# Nanobody mutations against a Mycolicibacterium AraC/XylS-type protein

Target, an HTH araC/xylS-type domain-containing protein from Mycolicibacterium: MNSLLHLQPSNYHGDFVRPSERATLRVVRDAIEYIDAHLAEPLTMKTIANNIHMSIRSIQQGFRTQLGVTPIAYVRERRLVRVHDELADALPSDGAKVTAIATRWGFAHLGSFAAEYRKRWGESPSETLRR

Starting nanobody, numbered sequentially: QVQLQESGGGLVQPGGSLRLSCAASGTNGHIPGLGWYRQAPGKERELVASITVGGETKYAESVEGRFTISRDNVKNTLYLQMNSLKPEDTAMYYCRDRIFDSWGQGTQVTVSS

Computed backbone of the complex, before any changes:
């Protein structure tokens, strides 16, 4: 038994998440939802911040503390997953090309994309496509 | 939205090992805030281990050096390798997405001779 049960000024609801931490989680959640819904579009800190009505600073701080990455690094990771899923789902009749898919998802430097893809998935984008 | 399913629990002798798995579905390959939590009889749930999108890991002091959290990004699966198990590790183990506050149903780990 601890003294919090007897005093109850700030934790009487049994929820140990502080109001500031709850607000930070909401900022991160809103940013993630916006990013995931708009991954195929240009995304900058300004567009994200403006559309969820939060400051750039609060979004950056929330991502650092809650996810351990910057918001832009998060966007890049999510786009890498979308490329993988599209390559894995491609049908032989689609005529899909790695370069077209990667470019559509915003990867301008295809050499670094391919290296990052292999690090993430353990195979090249072309190997995923041919499976 | 996110569905989490734990597996790999069971009965094991002290000093033994188990590997827990948490399969996530409904995320389109996204698992931003996953971690392992546990609740022993008569105690509150506590964080055991977490891993961020950036790969940063955190461990409860009581399990550091014995447990290893990892993720398989292809299978969208979170793992907890538990070595050198002790009777005090006996608990229901839960997978959780902290960002969206989603919990699995839990898997029981019992360490007893």

All structures and binding effects here are inferred by computation, not observed in experiments.

## Step 1: P32Y

The starting nanobody is the first template, the design to beat. Its CDR1 residue P32 rests against target I32. What does tyrosine do there?

Prediction: The modelled interface is about as good as before. The pose shifts, Y32 meets target Y74 and R78, and binder N28 hydrogen-bonds to target D36. These gains may merely offset the lost contact. The template stays.

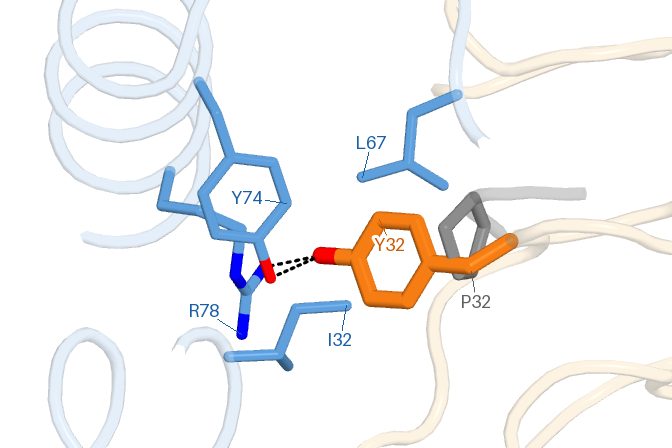
P32Y near target I32, Y74 and R78, with the old side chain gray, the new one orange and target residues blue. These views use one predicted model apiece and draw its polar contacts as dashes; only those that persist from model to model count as bonds in the text.

## Step 2: I99R, F100L

In CDR3, I99 touches target V28, R29 and L67, while F100 touches R29, I32 and E33. Can arginine and leucine substitute?

Prediction: The variant greatly underperforms in silico, with no reliable pose. A positive charge beside target R29 and the loss of an aromatic ring are both plausible causes.

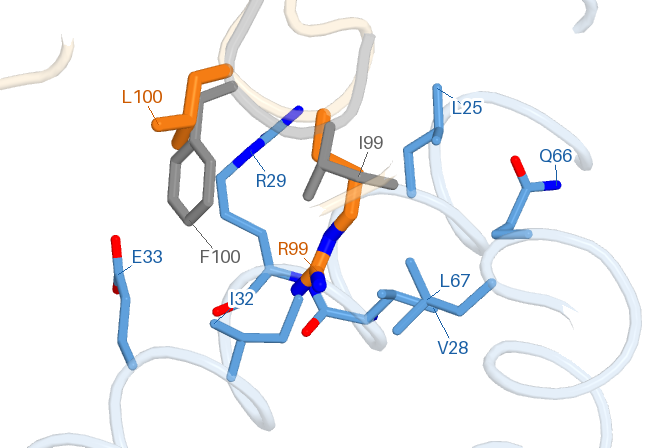
I99R and F100L, overlaid on the template's pose, near target V28, R29 and I32.

## Step 3: N28D, V53L

CDR1's N28 grazes target R78, V81, R82 and D85. CDR2's V53 contacts target L67 and V69, with a backbone hydrogen bond to L67. How do an acid and a longer hydrophobe fare?

Prediction: The pair is predicted to strengthen binding and becomes the template. D28 forms salt bridges with target R78 and R82, while L53 keeps the backbone bond and trades V69 for Y74. Charge pairing, extra reach or both could be responsible.

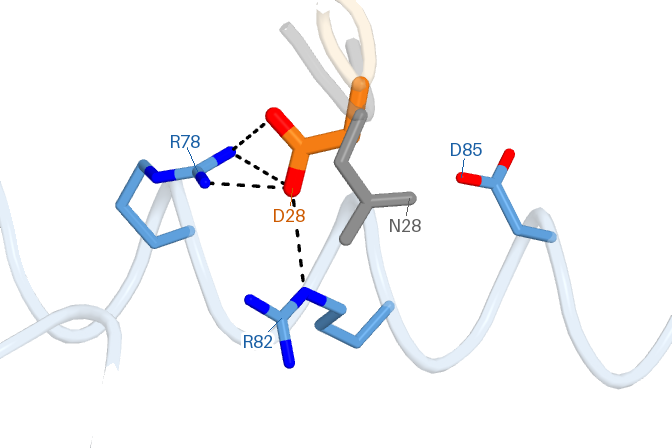
N28D beside target R78, R82 and D85.

## Step 4: G54K, F100K

CDR2's G54 bonds backbone to backbone with target L67, and F100 lies against target R29, I32 and E33. What if both become lysine?

Prediction: The modelled interface deteriorates sharply, leaving no trustworthy pose. Lysine may disturb a backbone shape that suits glycine, and it cannot reproduce phenylalanine's flat face.

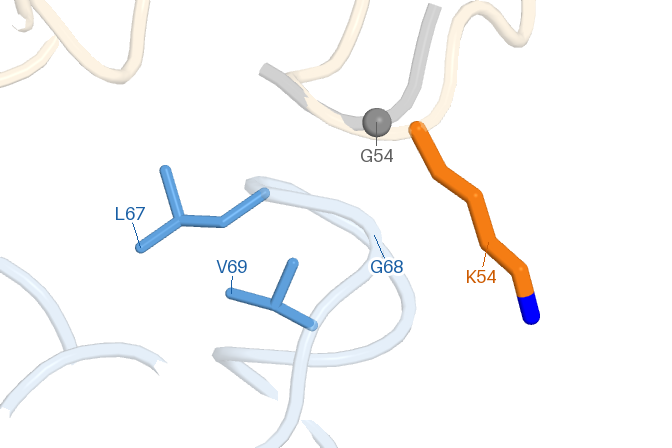
G54K near target L67, G68 and V69.

## Step 5: L53Y, I99T

Binder L53 contacts target L67 and Y74. I99 covers target V28, R29 and L67, and its backbone bonds to R29. What follows from enlarging one and making the other small and polar?

Prediction: Binding is expected to be much weaker. Y53 adds target E77, but T99 retains only packing against R29, and F100 leaves target I32. Reduced hydrophobic coverage by CDR3 may outweigh the gain.

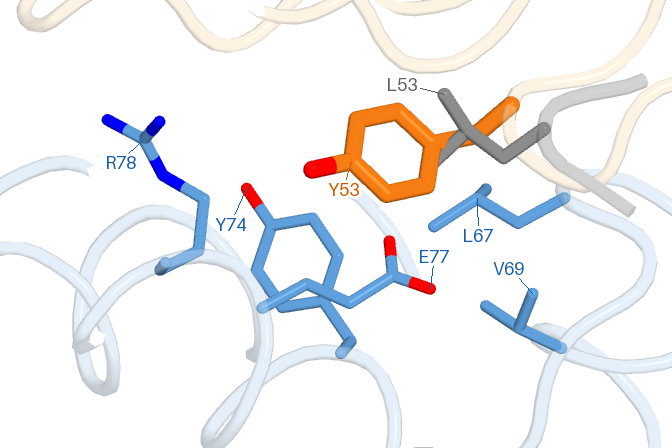
L53Y among target L67, Y74 and E77.

## Step 6: T52M

CDR2's T52 touches only target L67. What changes with methionine?

Prediction: This variant outperforms in silico and takes over as the template. M52 contacts both Q66 and L67 on the target, probably helped by its long, flexible side chain. The pose shifts, moving binder H30 from target Y74 to E77.

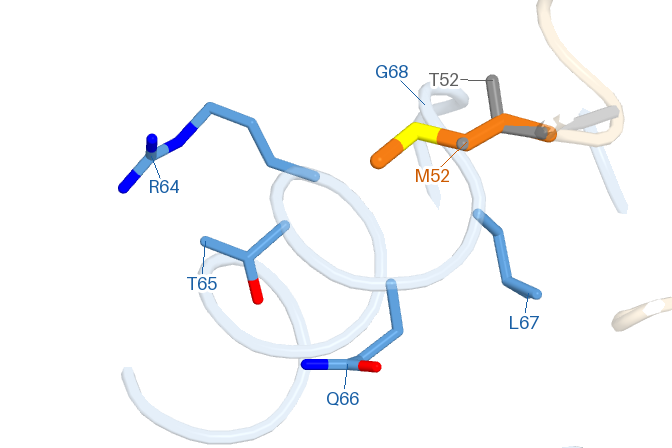
T52M beside target T65, Q66 and L67.

## Step 7: G54Y, R98Q, F100Y

G54 bonds to the backbone of target L67. CDR3's R98 forms a salt bridge with target E21 and a hydrogen bond with Q66, while F100 meets target R29, I32 and E33. How do two tyrosines and a glutamine compare?

Prediction: They are predicted to weaken binding greatly, and no dependable pose emerges. Crowding at 54 is one possible cause, but the mutations cannot be separated.

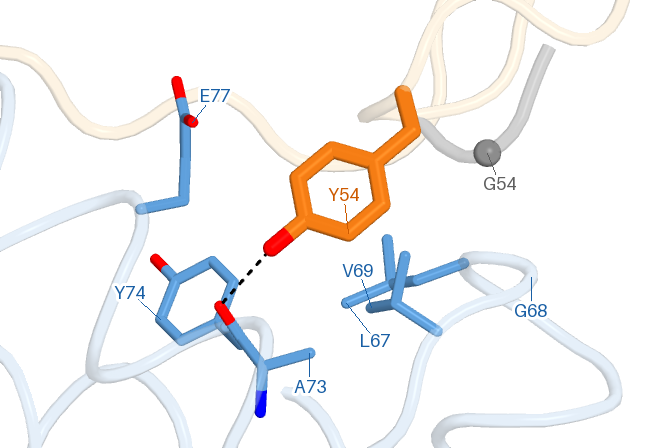
G54Y near target L67, V69 and Y74.

## Step 8: L53I, G54R

Binder L53 and G54 both hydrogen-bond to the backbone of target L67, and L53 also touches target Y74. What do isoleucine and arginine do to this segment?

Prediction: The modelled interface deteriorates severely. Both new side chains reach target V69, but both backbone bonds vanish, as does the bond from framework N73 to target R120. Side-chain contact seems a poor replacement for backbone pairing.

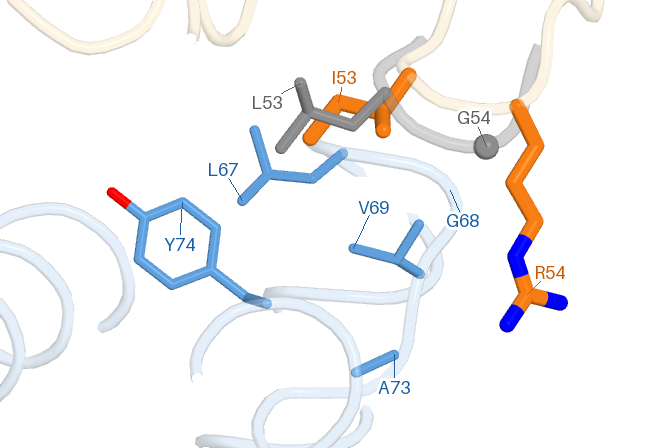
L53I and G54R near target L67, V69 and Y74.

## Step 9: L53V, I99W, F100Y

L53 lies against target L67 and Y74, while I99 and F100 together cover target V28, R29, I32, E33 and L67. What happens with a smaller residue in CDR2 and larger ones in CDR3?

Prediction: The variant underperforms badly in silico, without a credible pose. Valine at 53 allowed a pose in the starting design, so suspicion falls on the bulkier CDR3.

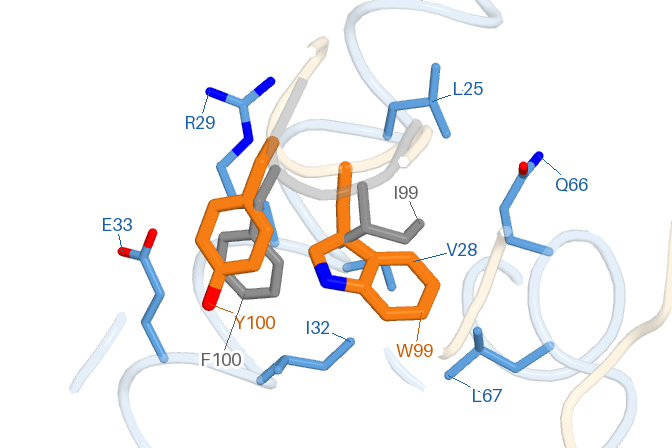
I99W and F100Y near target V28, R29 and I32.

## Step 10: P32L, G33N, R98I

P32 touches target I32, its CDR1 neighbour G33 has no consistent contact, and R98 engages target E21 and Q66. How do leucine, asparagine and isoleucine perform?

Prediction: The variant is predicted to bind more tightly and becomes the template. In a shifted pose, L32 meets target Y74, N33 bonds to the backbone of target Q66, and I98 only brushes target L25 and R29. M52 gains target T65, and framework Y37 and R45 gain target F16. The broader footprint may outweigh the lost salt bridge and reduced CDR3 packing, though no mutation can be credited alone.

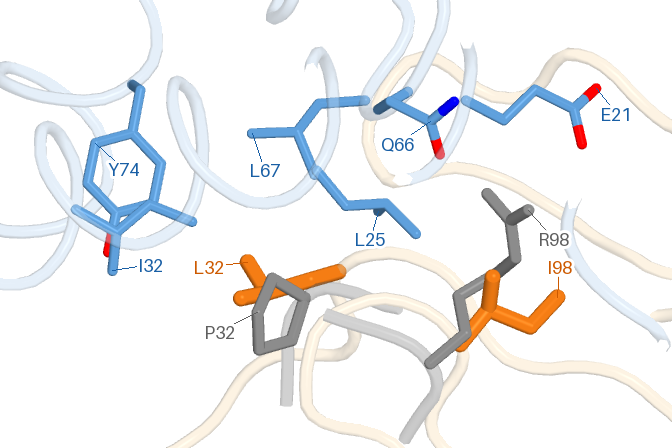
P32L and R98I with target E21, L25, Q66 and Y74.

## Step 11: M52T, I99V, F100W

M52 now spans target T65, Q66 and L67. I99 contacts target V28 and L67, and F100 contacts target R29 and I32. What results from shortening the first two and enlarging the third?

Prediction: The modelled interface deteriorates. T52 keeps only L67, and V99 keeps only its backbone bond to R29. W100 adds target E33, apparently too little to compensate.

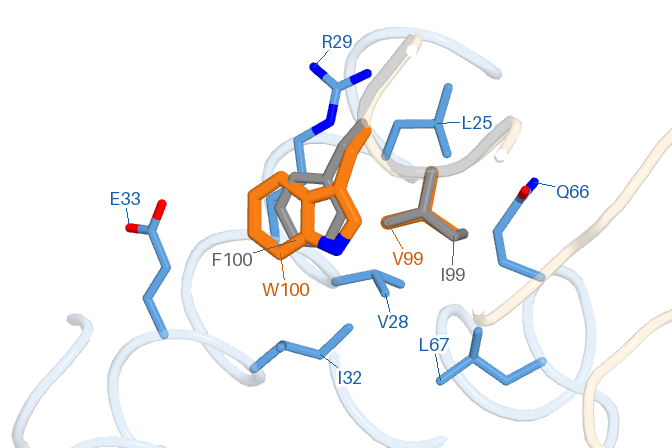
I99V and F100W near target V28, R29 and E33.

## Step 12: L32V, M52H, I99Q

Binder L32 touches target Y74, M52 covers target T65 to L67, and I99 touches target V28 and L67. How does a shorter residue fare alongside two more polar ones?

Prediction: The combination is predicted to weaken binding. H52 and Q99 bond to the backbones of target L67 and L25, respectively. However, the pose shifts, V32 trades Y74 for L67, and framework Y37 and R45 leave target F16. The new bonds may not repay the lost packing.

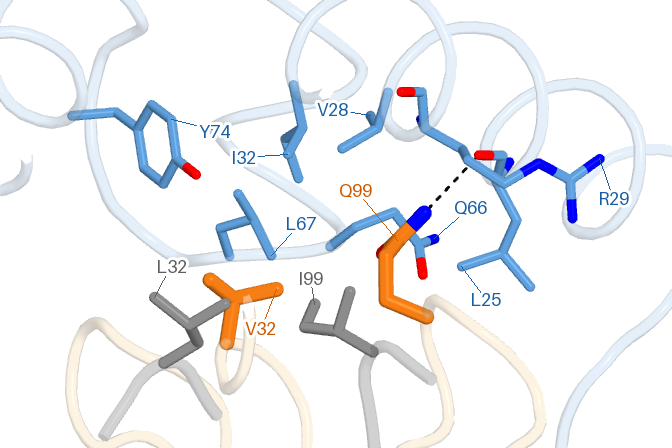
I99Q and L32V near target L25, L67 and Y74.

## Step 13: H30I

CDR1's H30 rests against target E77 and hydrogen-bonds to R78. What does a nonpolar residue change?

Prediction: The variant roughly matches the template in silico and is not adopted. I30 contacts target E77, R78 and V81, so added packing may balance the lost hydrogen bond.

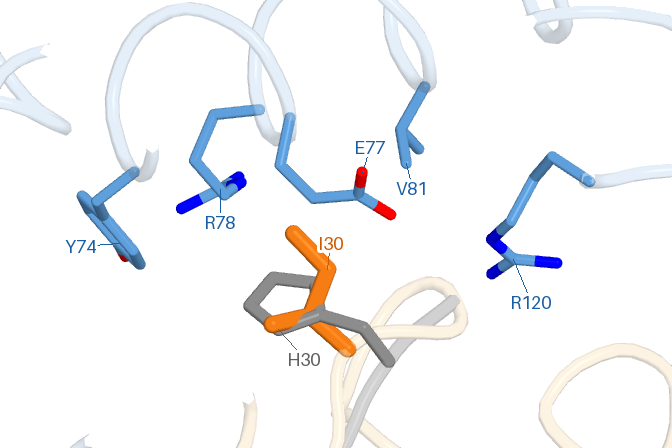
H30I beside target E77, R78 and V81.

## Step 14: F100L

F100's ring lies against target R29 and I32. How does leucine compare as a lone mutation?

Prediction: The variant is predicted to bind more weakly. L100 makes no lasting contact, and CDR1 loses packing against target E77 and Y74. Hydrophobicity alone seems insufficient here, with a broad ring probably needed to reach the helix.

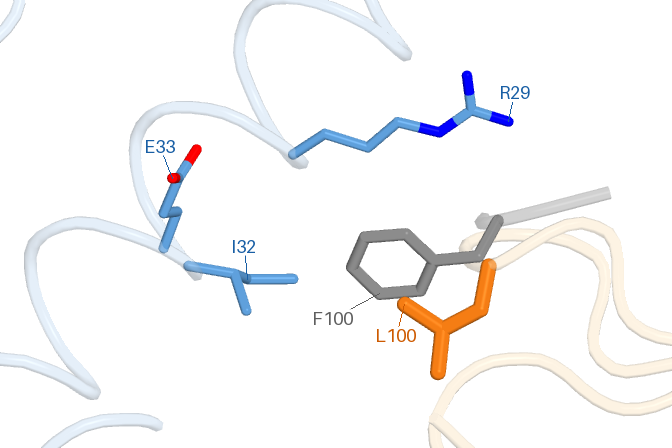
F100L near target R29, I32 and E33.

## Step 15: I99V, F100W

I99 touches target V28 and L67, and F100 touches target R29 and I32. What do valine and tryptophan do with M52 retained?

Prediction: Predicted binding is essentially unchanged, so the template stays. V99 keeps just its backbone bond to R29, W100 trades I32 for E33, and framework contacts with target F16 disappear. Step 11 differed only by M52T, which points to that mutation as the cost there.

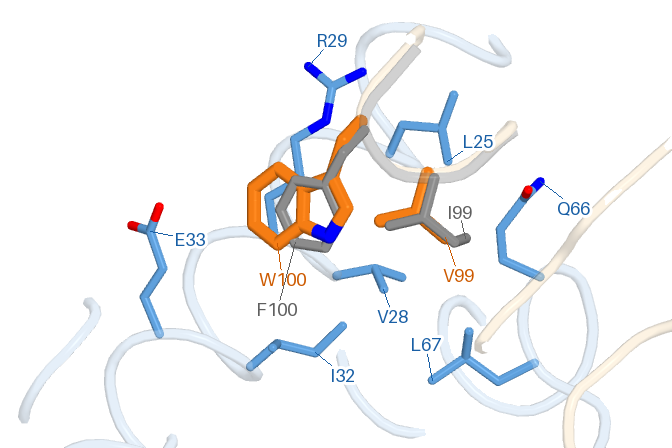
I99V and F100W with target R29, I32 and E33.

## Step 16: D28G, I99V, F100W

Binder D28 packs and forms a salt bridge with target R78, while I99 and F100 cover target V28, R29, I32 and L67. What if glycine at 28 joins the previous pair?

Prediction: Again the modelled interface holds level, and the template is kept. G28 has no stable contact, V99 retains its backbone bond, and W100 touches target R29, I32 and E33. The salt bridge appears dispensable in this setting.

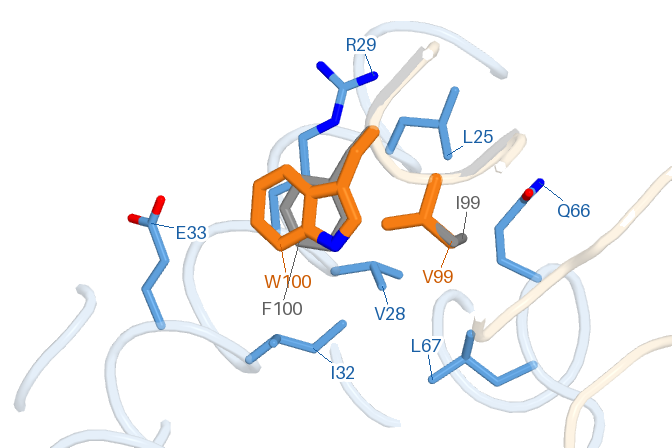
I99V and F100W near target V28, R29 and I32.

## Step 17: L32V, I99M

Binder L32 meets target Y74, and I99 meets target V28 and L67. What comes of shortening one and lengthening the other?

Prediction: The variant underperforms in silico. V32 touches target L67 and Y74, and M99 touches target L25, V28 and R29. Elsewhere, binder H30, M52 and W103 lose target E77, T65 and F16, respectively. The local contacts do not explain the decline, but these distant losses might.

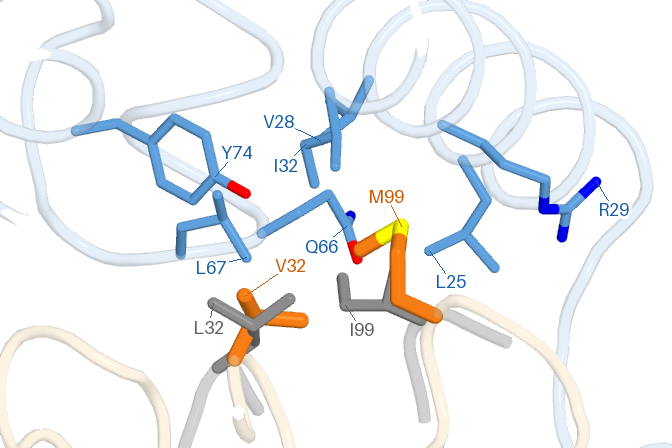
I99M and L32V near target L25, V28 and Y74.

## Step 18: G29I, R96N, I99L

CDR1's G29 has no regular contact, CDR3's R96 skims target F16 and V17, and I99 touches target V28 and L67. How do isoleucine, asparagine and leucine fare?

Prediction: Binding is expected to weaken drastically, and no convincing pose is found. The contacts offer little explanation, though altered loop shapes are possible.

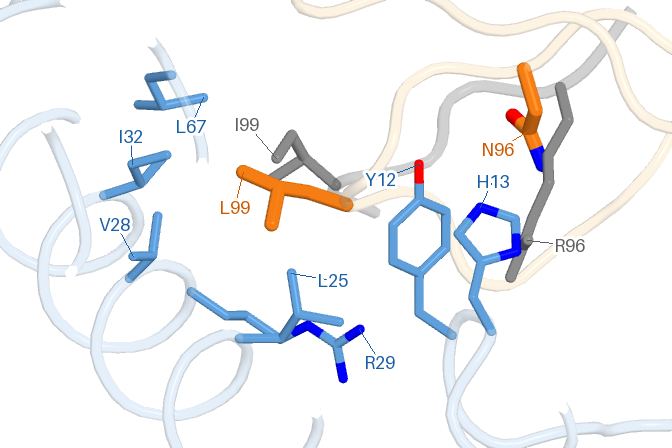
I99L and R96N near target Y12, H13, V28 and L67.

## What this target favors

The best design comes from step 10 and is predicted to bind far more tightly than the start, with a confidently modelled interface. It carries N28D, P32L, G33N, T52M, V53L and R98I.

Final nanobody: QVQLQESGGGLVQPGGSLRLSCAASGTDGHILNLGWYRQAPGKERELVASIMLGGETKYAESVEGRFTISRDNVKNTLYLQMNSLKPEDTAMYYCRDIIFDSWGQGTQVTVSS

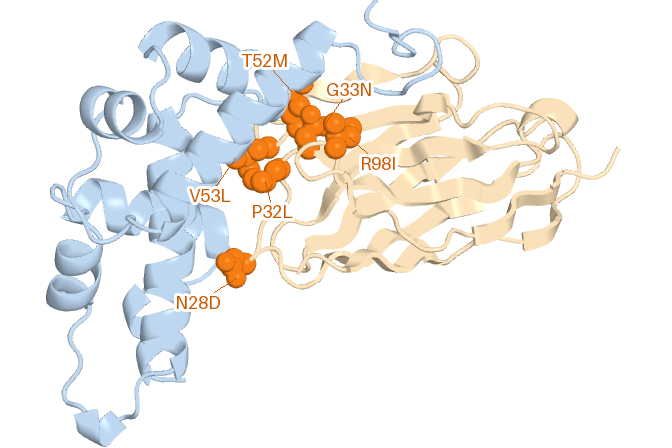
The final complex, with the target pale blue, the binder pale orange and mutated side chains as orange spheres.

The predictions favor backbone pairing between binder L53 and G54 and target L67, flanked by a long, flexible M52 across target T65 to L67. In CDR3, they favor an aromatic at 100, phenylalanine or tryptophan, against target R29. Isoleucine suits 99, although valine is tolerated alongside W100.

Binder L32 against target Y74, N33 bonded to target Q66 and framework packing on target F16 extend the modelled interface, though their individual contributions are unresolved. Positions 28 and 30, facing target R78, are more forgiving.

The predictions argue against shortening M52 or putting leucine at 100. Replacing G54, placing polar residues at 99 and adding positive charge at 99 or 100 also look unfavorable, although these were tested only in combinations.